Reading an antibody interface with a Malassezia protein

The starting design is an antibody Fv modelled against a ribosomal protein/NADH dehydrogenase domain-containing protein from Malassezia.

Target: MPSARELATVLEFLQTGAASRRLPGVKSLQFRVPKKFSDRRDWTLMRRELPRLVYANPALQVDVEHPNDEPPSMQVQFSNMPARTIVFGEKNASDIVRELMTMAQFTEKPASS

Starting design: VH: DVQLQESGPGLVKPSQSLSLTCSVTGYSITGVFVLNWIRQFPGNKLEWMGYIDWLLDEAYNPSLKNRVSITRDTSKNQFFLKLNSVTAEDTARYYCTRKGPRDEYWGQGTLVTVSA VL: DIVMTQSQKFMSTSVGDRVSITCKASQNIGNYLAWYQQKPGQSPKLLIYSASNRFTGVPDRFTGSGSGTDFTLTINNMKSEDLADYFCQQYKTDVPTFGAGTKLELK

Computed backbone of the complex, before any changes:
């Protein structure tokens, strides 16, 4: 699949729904994922969800590393709390994103309160 | 601020290899980016040469007949173009680019002349 | 490869004019078309993607239109800083290709 077309498709989608991907209080994400994706979850997370997260959060820094022989994971750095690691395990891509977004919302005061 | 700067020899002899470096400052190349090389011939024609992306997928223009490779060195925040077996038809201004979800950056380009 | 044709190599215009630059694809490319602006001595800059969406920071006097095979970039209220080469690019296929460009010049 051409990566340039993938990004263009994500851009068109993001313009209609990007606000739902906000990560307040998250400073950076570090992904440690294998070079070859043998799991459709990793493909969905890294090629579809991750560009959406980056688009919605202009200040977010992202680093993608490809270590050998370790479980895939994402480390989350927050502005005002200790870093957390989400080990992907048997979670699907939407579960990983939801867990990340829940952490982000928990660390920030709701605007309506 | 993100900046891209091409560097390499401005003159290359026919049949040799052309090697260019794109040095990126202001942000790491390990983010969600497609890293491209594009060249512009005399007369303004633009040609996409290939890319490497954040998942290490690569693709190349078939018109270059497998003469091209793109690699990166994340420790130096650089990515590279190698073009083998050059001829005078490879004389062009060579640009590196970084395309992300919100932005697209181009270097200023470097002129490479292939001449005996 | 998909051939992108810009039949107007040069266009003469004046400040304040409405200018339309055309681009034709050799095959249906849907809306997978971008427009780039290149000022003298500079690298190309993205203006329009997906045929009609302005890139961040692009003035609203630039509009893109068309789909399928026939595309137009329109500059309303032409300004002197808009004097440049304009290129269309298709990215529907795995091998992106560019038109040969249209140069805007003052009358």
């Amino acid at each position: 699949m051409p990566s340039a077309r993938e990004l263009a498709t994500v851009l068109e989608f993001l313009q209609t729904g990007a606000a739902s991907r906000r990560l307040p209080g998250v400073k950076s994400l570090q992904f440690r994922v294998p070079k070859k994706f043998s799991d459709r979850r990793d493909w969905t997370l890294m090629r579809r969800e991750l560009p959406r997260l980056v688009y919605a959060n202009p200040a977010l820094q992202v680093d993608v590393e490809h270590p050998n022989d370790e479980p895939p994971s994402m480390q989350v750095q927050f502005s005002n709390m200790p870093a957390r690691t989400i080990v992907f395990g048997e979670k699907n891509a939407s579960d990983i994103v939801r867990e990340l977004m829940t952490m982000a919302q928990f660390t920030e005061k709701p605007a309506s309160s | 601020d993100v900046q891209l700067q091409e560097s390499g020899p401005g003159l290359v002899k026919p049949s040799q290899s052309l090697s260019l470096t794109c040095s990126v400052t202001g942000y790491s190349i390990t983010g969600v980016f497609v890293l491209n090389w594009i060249r512009q011939f005399p007369g303004n024609k633009l040609e996409w040469m290939g890319y490497i992306d954040w998942l290490l997928d690569e693709a190349y223009n078939p018109s270059l007949k497998n003469r091209v490779s793109i690699t990166r060195d994340t420790s130096k925040n650089q990515f590279f173009l190698k073009l083998n077996s050059v001829t005078a038809e490879d004389t062009a201004r060579y640009y590196c680019t970084r395309k992300g979800p919100r932005d697209e950056y181009w270097g200023q380009g470097t002129l490479v002349t292939v001449s005996a | 490869d998909i051939v992108m044709t810009q039949s107007q190599k040069f266009m003469s215009t004046s400040v304040g004019d409405r200018v339309s630059i055309t681009c034709k694809a050799s095959q249906n490319i849907g809306n997978y078309l971008a427009w780039y602006q290149q000022k003298p001595g500079q690298s190309p800059k993205l203006l329009i993607y997906s045929a009609s969406n302005r890139f961040t920071g692009v003035p609203d006097r630039f509009t893109g239109s068309g789909s399928g095979t026939d595309f137009t970039l329109t500059i309303n209220n032409m300004k002197s800083e808009d004097l440049a080469d304009y290129f269309c690019q298709q990215y529907k296929t795995d091998v992106p290709t560019f038109g040969a460009g249209t140069k805007l010049e003052l009358k």

Numbering runs sequentially along each chain, without an antibody scheme. Heavy-chain CDR-H1 lies along the target strand Gln61 to Val64, CDR-H2 settles around target Met46 and Arg47, and CDR-H3 covers target Pro51 to Pro58. The light chain meets the target's N-terminal helix. All structures and outcomes here come from computer prediction, with nothing measured in a lab.

Q: Trial 1 makes heavy-chain Leu55Trp/Pro101Glu and light-chain Tyr49Pro. On the target, the leucine touches Phe37, Met46 and Arg47, the proline Pro51, Val54 and Tyr55, and the tyrosine Leu11 and Gln15. Is predicted binding enhanced?

A: No, greatly diminished, and the variant cannot be placed reliably. Charge against a nonpolar patch may hurt, but any of the three could be responsible.

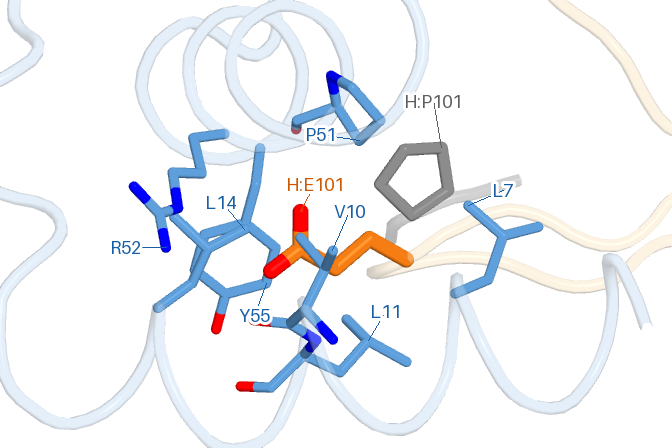
Heavy-chain Pro101Glu overlaid on the earlier pose near target Pro51 and Tyr55, with the old side chain gray, the new orange and the target blue. Dashes in these pictures mark polar contacts in a single prediction; only those that persist from model to model count as bonds in the text.

Q: Trial 2 makes heavy-chain Tyr27His/Leu55Phe and light-chain Ser50Leu. The tyrosine contacts target Gln61 and Val62, the leucine sits as before, and the serine grazes target Glu12. Is modelled binding weaker or stronger?

A: Much weaker. No dependable pose emerges, so contacts cannot explain why.

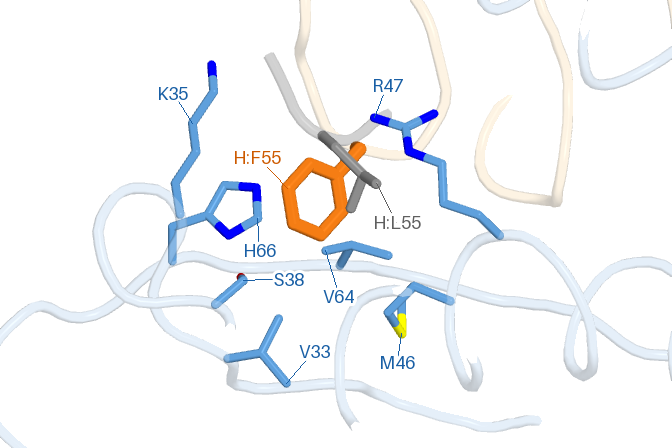
Heavy-chain Leu55Phe near target Met46 and Arg47.

Q: Trial 3 makes heavy-chain Thr30Asp/Leu55Val, changing that same leucine and a threonine hydrogen-bonded to target Asp63 and the Val64 backbone. Would this likely compromise the hold?

A: Yes, a severe loss is predicted, with the pose uncertain. Aspartate may repel target Asp63, and valine may reach less far than leucine.

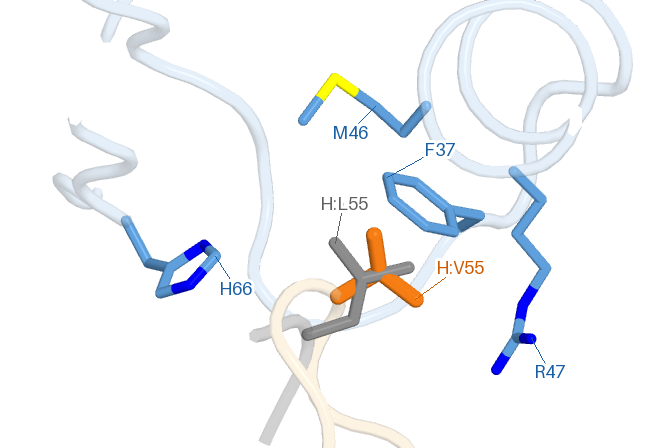
Heavy-chain Leu55Val near target Phe37, Met46 and Arg47.

Q: Trial 4 makes heavy-chain Trp54Tyr. The tryptophan rests on target Leu7 and Pro51 and hydrogen-bonds to the Met46 backbone and, through its own backbone, His66. Is predicted binding enhanced?

A: Yes, enhanced, and this becomes the running best. Tyrosine keeps both bonds but loses the packing, and nearby contacts with target Ser3 disappear. The smaller ring may fit more easily, though the contacts do not explain the gain.

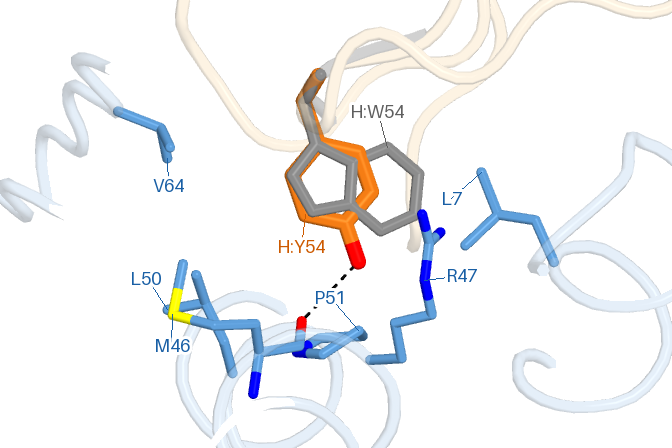
Heavy-chain Trp54Tyr near target Leu7, Met46 and Pro51.

Q: Trial 5 makes heavy-chain Tyr54Gln/Asp57Thr, replacing that new tyrosine and an aspartate salt-bridged to target Arg47. Is computed binding weaker or stronger?

A: Far weaker, without a trustworthy pose. Losing the ring, the charge or both could account for it.

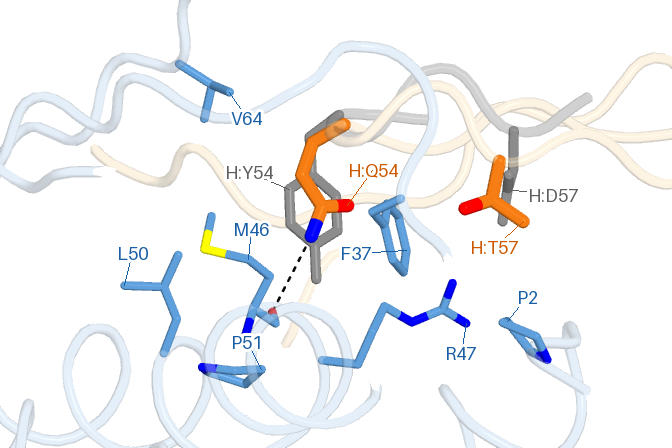
Heavy-chain Tyr54Gln/Asp57Thr near target Met46 and Arg47.

Q: Trial 6 makes heavy-chain Gly31Met/Tyr51Val. The old residues only brush target Val62 and Ala4, respectively. Would the hold likely suffer?

A: Yes, it is predicted to suffer greatly. Both new side chains make only glancing contact. Some packing appears elsewhere, but heavy-chain Tyr27 leaves target Gln61, and heavy-chain Thr30 loses its bonds to the strand. Perhaps glycine permits the loop shape this pairing needs.

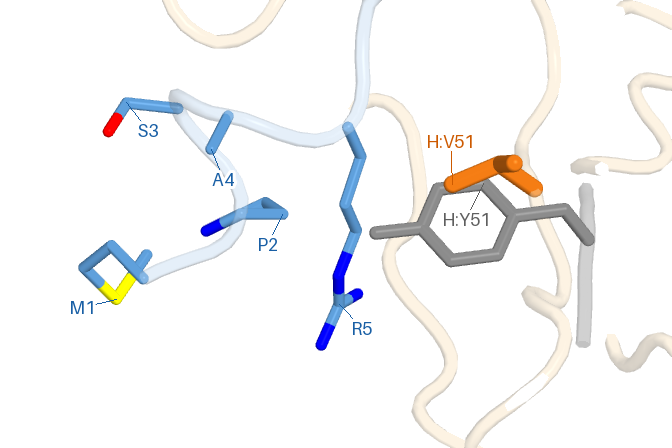
Heavy-chain Tyr51Val near target Ala4 and Arg5.

Q: Trial 7 makes light-chain Tyr32Arg/Tyr91Phe. In the running best, these tyrosines lie against target Thr9 and Ala8, respectively. Is predicted binding enhanced?

A: Yes, and both replacements are carried forward. Arginine forms a salt bridge with target Glu6, while phenylalanine skims Glu6 and Thr9. The charge pair may help, but neither replacement is tested alone.

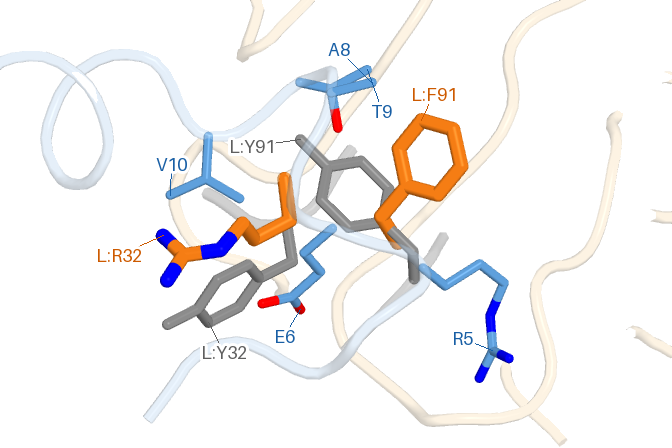
Light-chain Tyr32Arg/Tyr91Phe near target Glu6, Ala8 and Thr9.

Q: Trial 8 makes heavy-chain Gly31Met/Leu55Gln/Pro101Trp. On the target, the glycine grazes Val62, the leucine covers the Phe37 patch, and the proline nestles among Leu14, Pro51, Val54 and Tyr55. Is modelled binding weaker or stronger?

A: Much weaker, with no reliable placement. Glutamine may be too polar and tryptophan too bulky for their sites, and methionine may distort its loop.

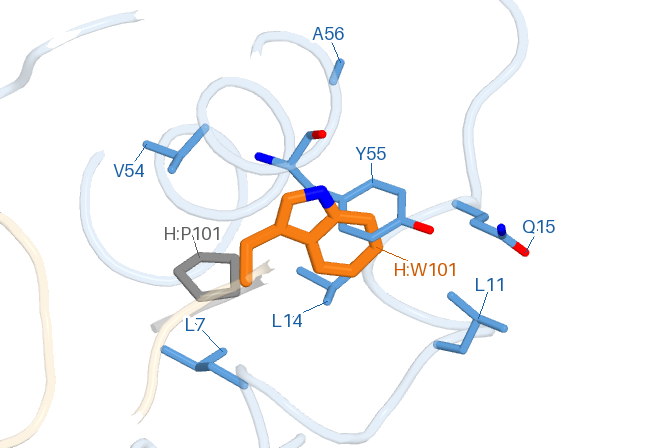
Heavy-chain Pro101Trp overlaid on the earlier pose near target Leu14, Val54 and Tyr55.

Q: Trial 9 makes heavy-chain Thr30Lys and light-chain Tyr49Val/Pro96Thr. On the target, the old threonine bonds to Asp63 and Val64, the tyrosine touches Leu11, and the proline touches Arg5. Would this likely compromise the hold?

A: Unlikely; the predicted hold tightens, and all three join the running best. Lysine keeps the backbone bond to target Val64, lies along Asp63 and forms a salt bridge with Glu65. Valine still meets target Leu11, the new threonine has no lasting contact, and heavy-chain Val32 leaves target Val62. Positive charge plausibly suits this acidic strand, though its share is not isolated.

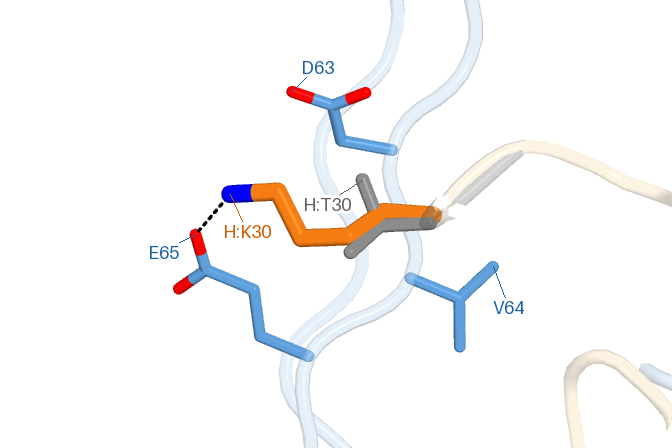
Heavy-chain Thr30Lys beside target Asp63, Val64 and Glu65.

Q: Trial 10 makes heavy-chain Gly31Val/Leu56Thr. The glycine brushes target Val62, and the leucine leans on target Lys35 and His66. Is predicted binding enhanced?

A: No, sharply diminished. Valine only grazes target Val62, and threonine scarcely reaches Lys35. The backbone bonds to target Val64 and His66 vanish, as does the Glu65 salt bridge. Either a restricted loop or reduced packing could loosen the strand contact.

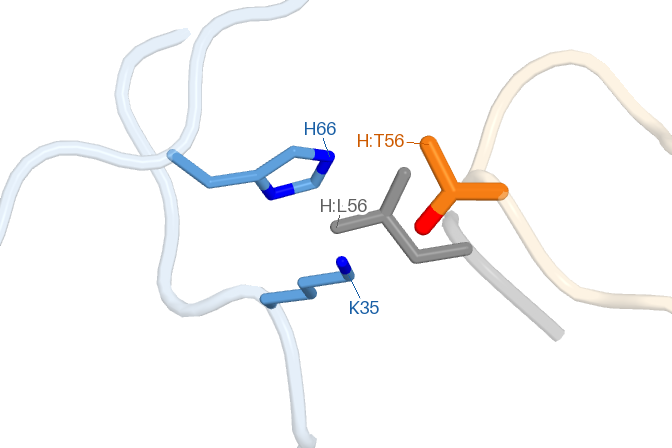
Heavy-chain Leu56Thr near target Lys35 and His66.

Q: Trial 11 makes light-chain Asp94Glu/Thr96Gly. The aspartate hydrogen-bonds to target Ser3, while the threonine has no regular partner. Is computed binding weaker or stronger?

A: Neither, so the running best stands. Glutamate loses the bond and brushes target Arg5, and glycine makes no stable contact, suggesting that this edge contributes little.

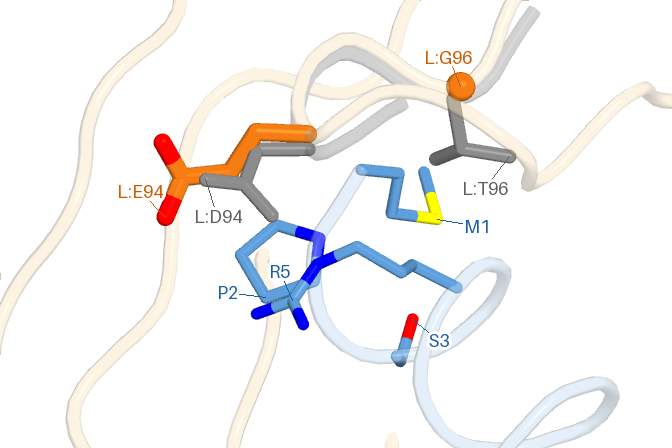
Light-chain Asp94Glu/Thr96Gly near target Ser3 and Arg5.

Q: Trial 12 makes light-chain Val95Tyr, where valine has no persistent target contact. Would the hold likely suffer?

A: Unlikely; the predicted hold stays about the same, and the replacement is not kept. Tyrosine also finds no partner, which probably explains the indifference.

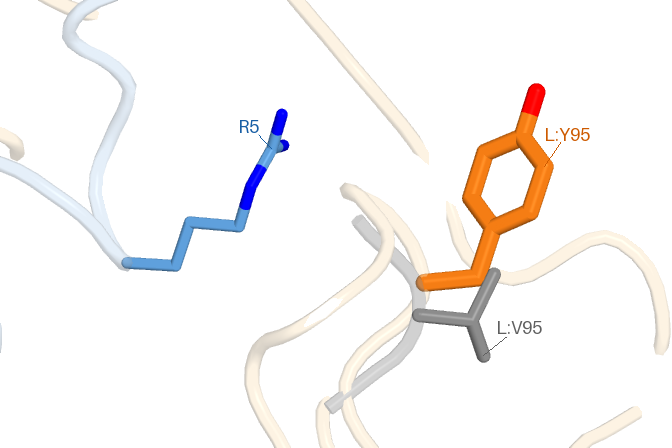
Light-chain Val95Tyr with target Arg5.

Q: Trial 13 makes heavy-chain Lys30Arg/Leu55Tyr. The lysine engages target Asp63, Val64 and Glu65, and the leucine target Phe37, Met46 and Arg47. Is predicted binding enhanced?

A: No, greatly diminished. Tyrosine keeps leucine's partners and adds target Val33, Pro34, Val64 and His66. Arginine pairs with target Asp63 but loses the Val64 backbone bond and Glu65 bridge, while heavy-chain Leu56 leaves target Lys35. Extra contacts apparently cannot make up for disturbed strand pairing.

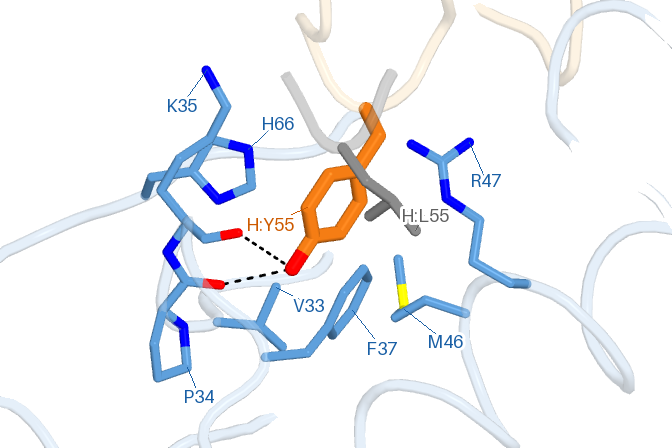
Heavy-chain Leu55Tyr among target Val33, Pro34, Phe37 and His66.

Q: Trial 14 makes light-chain Arg32Phe, replacing the arginine salt-bridged to target Glu6. Is modelled binding weaker or stronger?

A: Neither, and arginine stays. Phenylalanine merely skims target Glu12, so the bridge seems dispensable, a reason for caution in crediting it for trial 7.

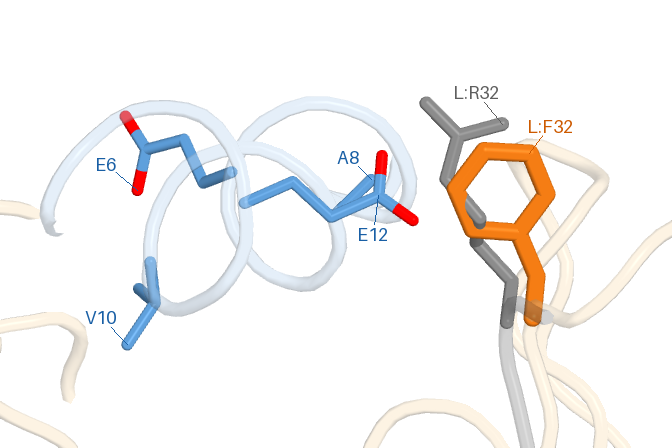
Light-chain Arg32Phe near target Glu6 and Glu12.

Q: Trial 15 makes heavy-chain Asp57Trp/Arg102Val and light-chain Arg32Trp. The aspartate pairs with target Arg47, the heavy-chain arginine contacts target Tyr55 and Pro58, and the light-chain arginine pairs with target Glu6. Would this likely compromise the hold?

A: Yes, a large loss is predicted, leaving no credible pose. Since the light-chain site tolerates phenylalanine, the heavy-chain replacements are the likelier causes.

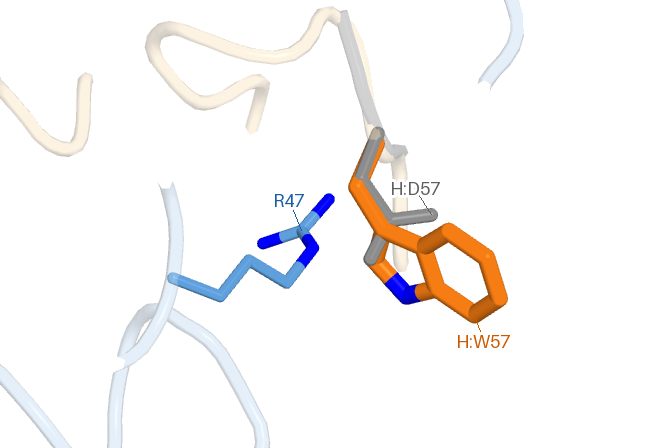
Heavy-chain Asp57Trp overlaid on the earlier pose near target Arg47.

Q: Trial 16 makes heavy-chain Lys99Ile, where lysine lies against target Ala8 and Thr9. Is predicted binding enhanced?

A: No, diminished. The pose shifts, and isoleucine meets target Pro2, Glu6 and Val10. Heavy-chain Tyr51 gains target Ser3, but heavy-chain Pro101 loses target Leu14 and the Glu6 salt bridge breaks. A branched, uncharged side chain may seat the helix less well.

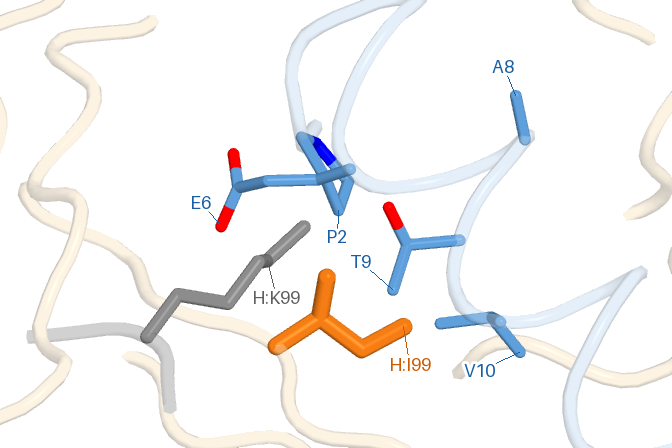
Heavy-chain Lys99Ile near target Glu6, Ala8, Thr9 and Val10.

Q: Trial 17 makes heavy-chain Lys99Arg and light-chain Phe91Tyr. The lysine touches target Ala8 and Thr9, and the phenylalanine now rests on Thr9. Is computed binding weaker or stronger?

A: Neither, and the running best is unchanged. Arginine retains target Ala8 and tyrosine retains Thr9, so similar chemistry appears sufficient at both sites.

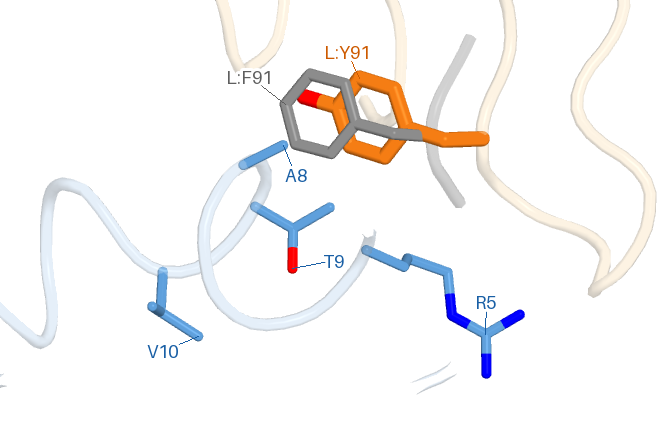
Light-chain Phe91Tyr near target Ala8 and Thr9.

The overall best comes from trial 9 and is predicted to bind far better than the start, with a confidently modelled interface. It carries heavy-chain Thr30Lys/Trp54Tyr and light-chain Tyr32Arg/Tyr49Val/Tyr91Phe/Pro96Thr.

Final design: VH: DVQLQESGPGLVKPSQSLSLTCSVTGYSIKGVFVLNWIRQFPGNKLEWMGYIDYLLDEAYNPSLKNRVSITRDTSKNQFFLKLNSVTAEDTARYYCTRKGPRDEYWGQGTLVTVSA VL: DIVMTQSQKFMSTSVGDRVSITCKASQNIGNRLAWYQQKPGQSPKLLIVSASNRFTGVPDRFTGSGSGTDFTLTINNMKSEDLADYFCQQFKTDVTTFGAGTKLELK

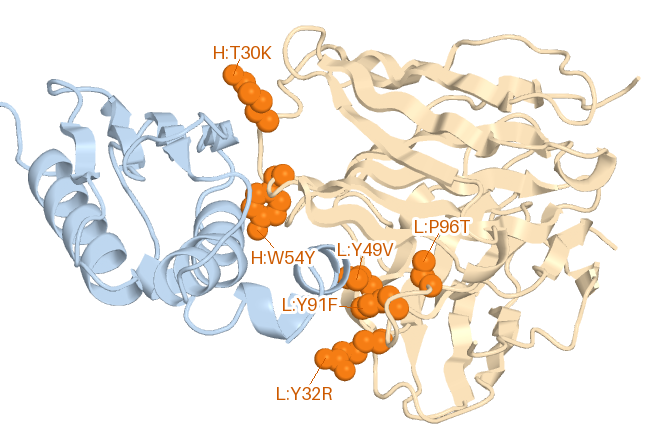
The whole final complex, target pale blue and binder pale orange, with side chains that differ from the start as orange spheres.

Against this target, the predictions favor an interface carried mainly by the heavy chain. Along the acidic target strand, they favor heavy-chain Lys30 with its backbone paired to target Val64, followed by flexible heavy-chain Gly31. In CDR-H2 they favor heavy-chain Tyr54, the only gain isolated by a single replacement, with heavy-chain Leu55 and Leu56 for nonpolar packing and heavy-chain Asp57 opposite target Arg47. In CDR-H3 they favor a long, positive side chain at heavy-chain position 99, compact heavy-chain Pro101 against the nonpolar helical patch, and heavy-chain Arg102 beside target Tyr55. Light-chain positions 32, 91 and 94 to 96 appear more forgiving.

The predictions discourage resizing heavy-chain Leu55 or making it polar, enlarging heavy-chain Gly31, adding charge or bulk at heavy-chain Pro101, and removing the charge of heavy-chain Asp57, although all these warnings rest on combined replacements. They also favor keeping the backbone pairing with the target strand over adding side-chain contacts at its expense.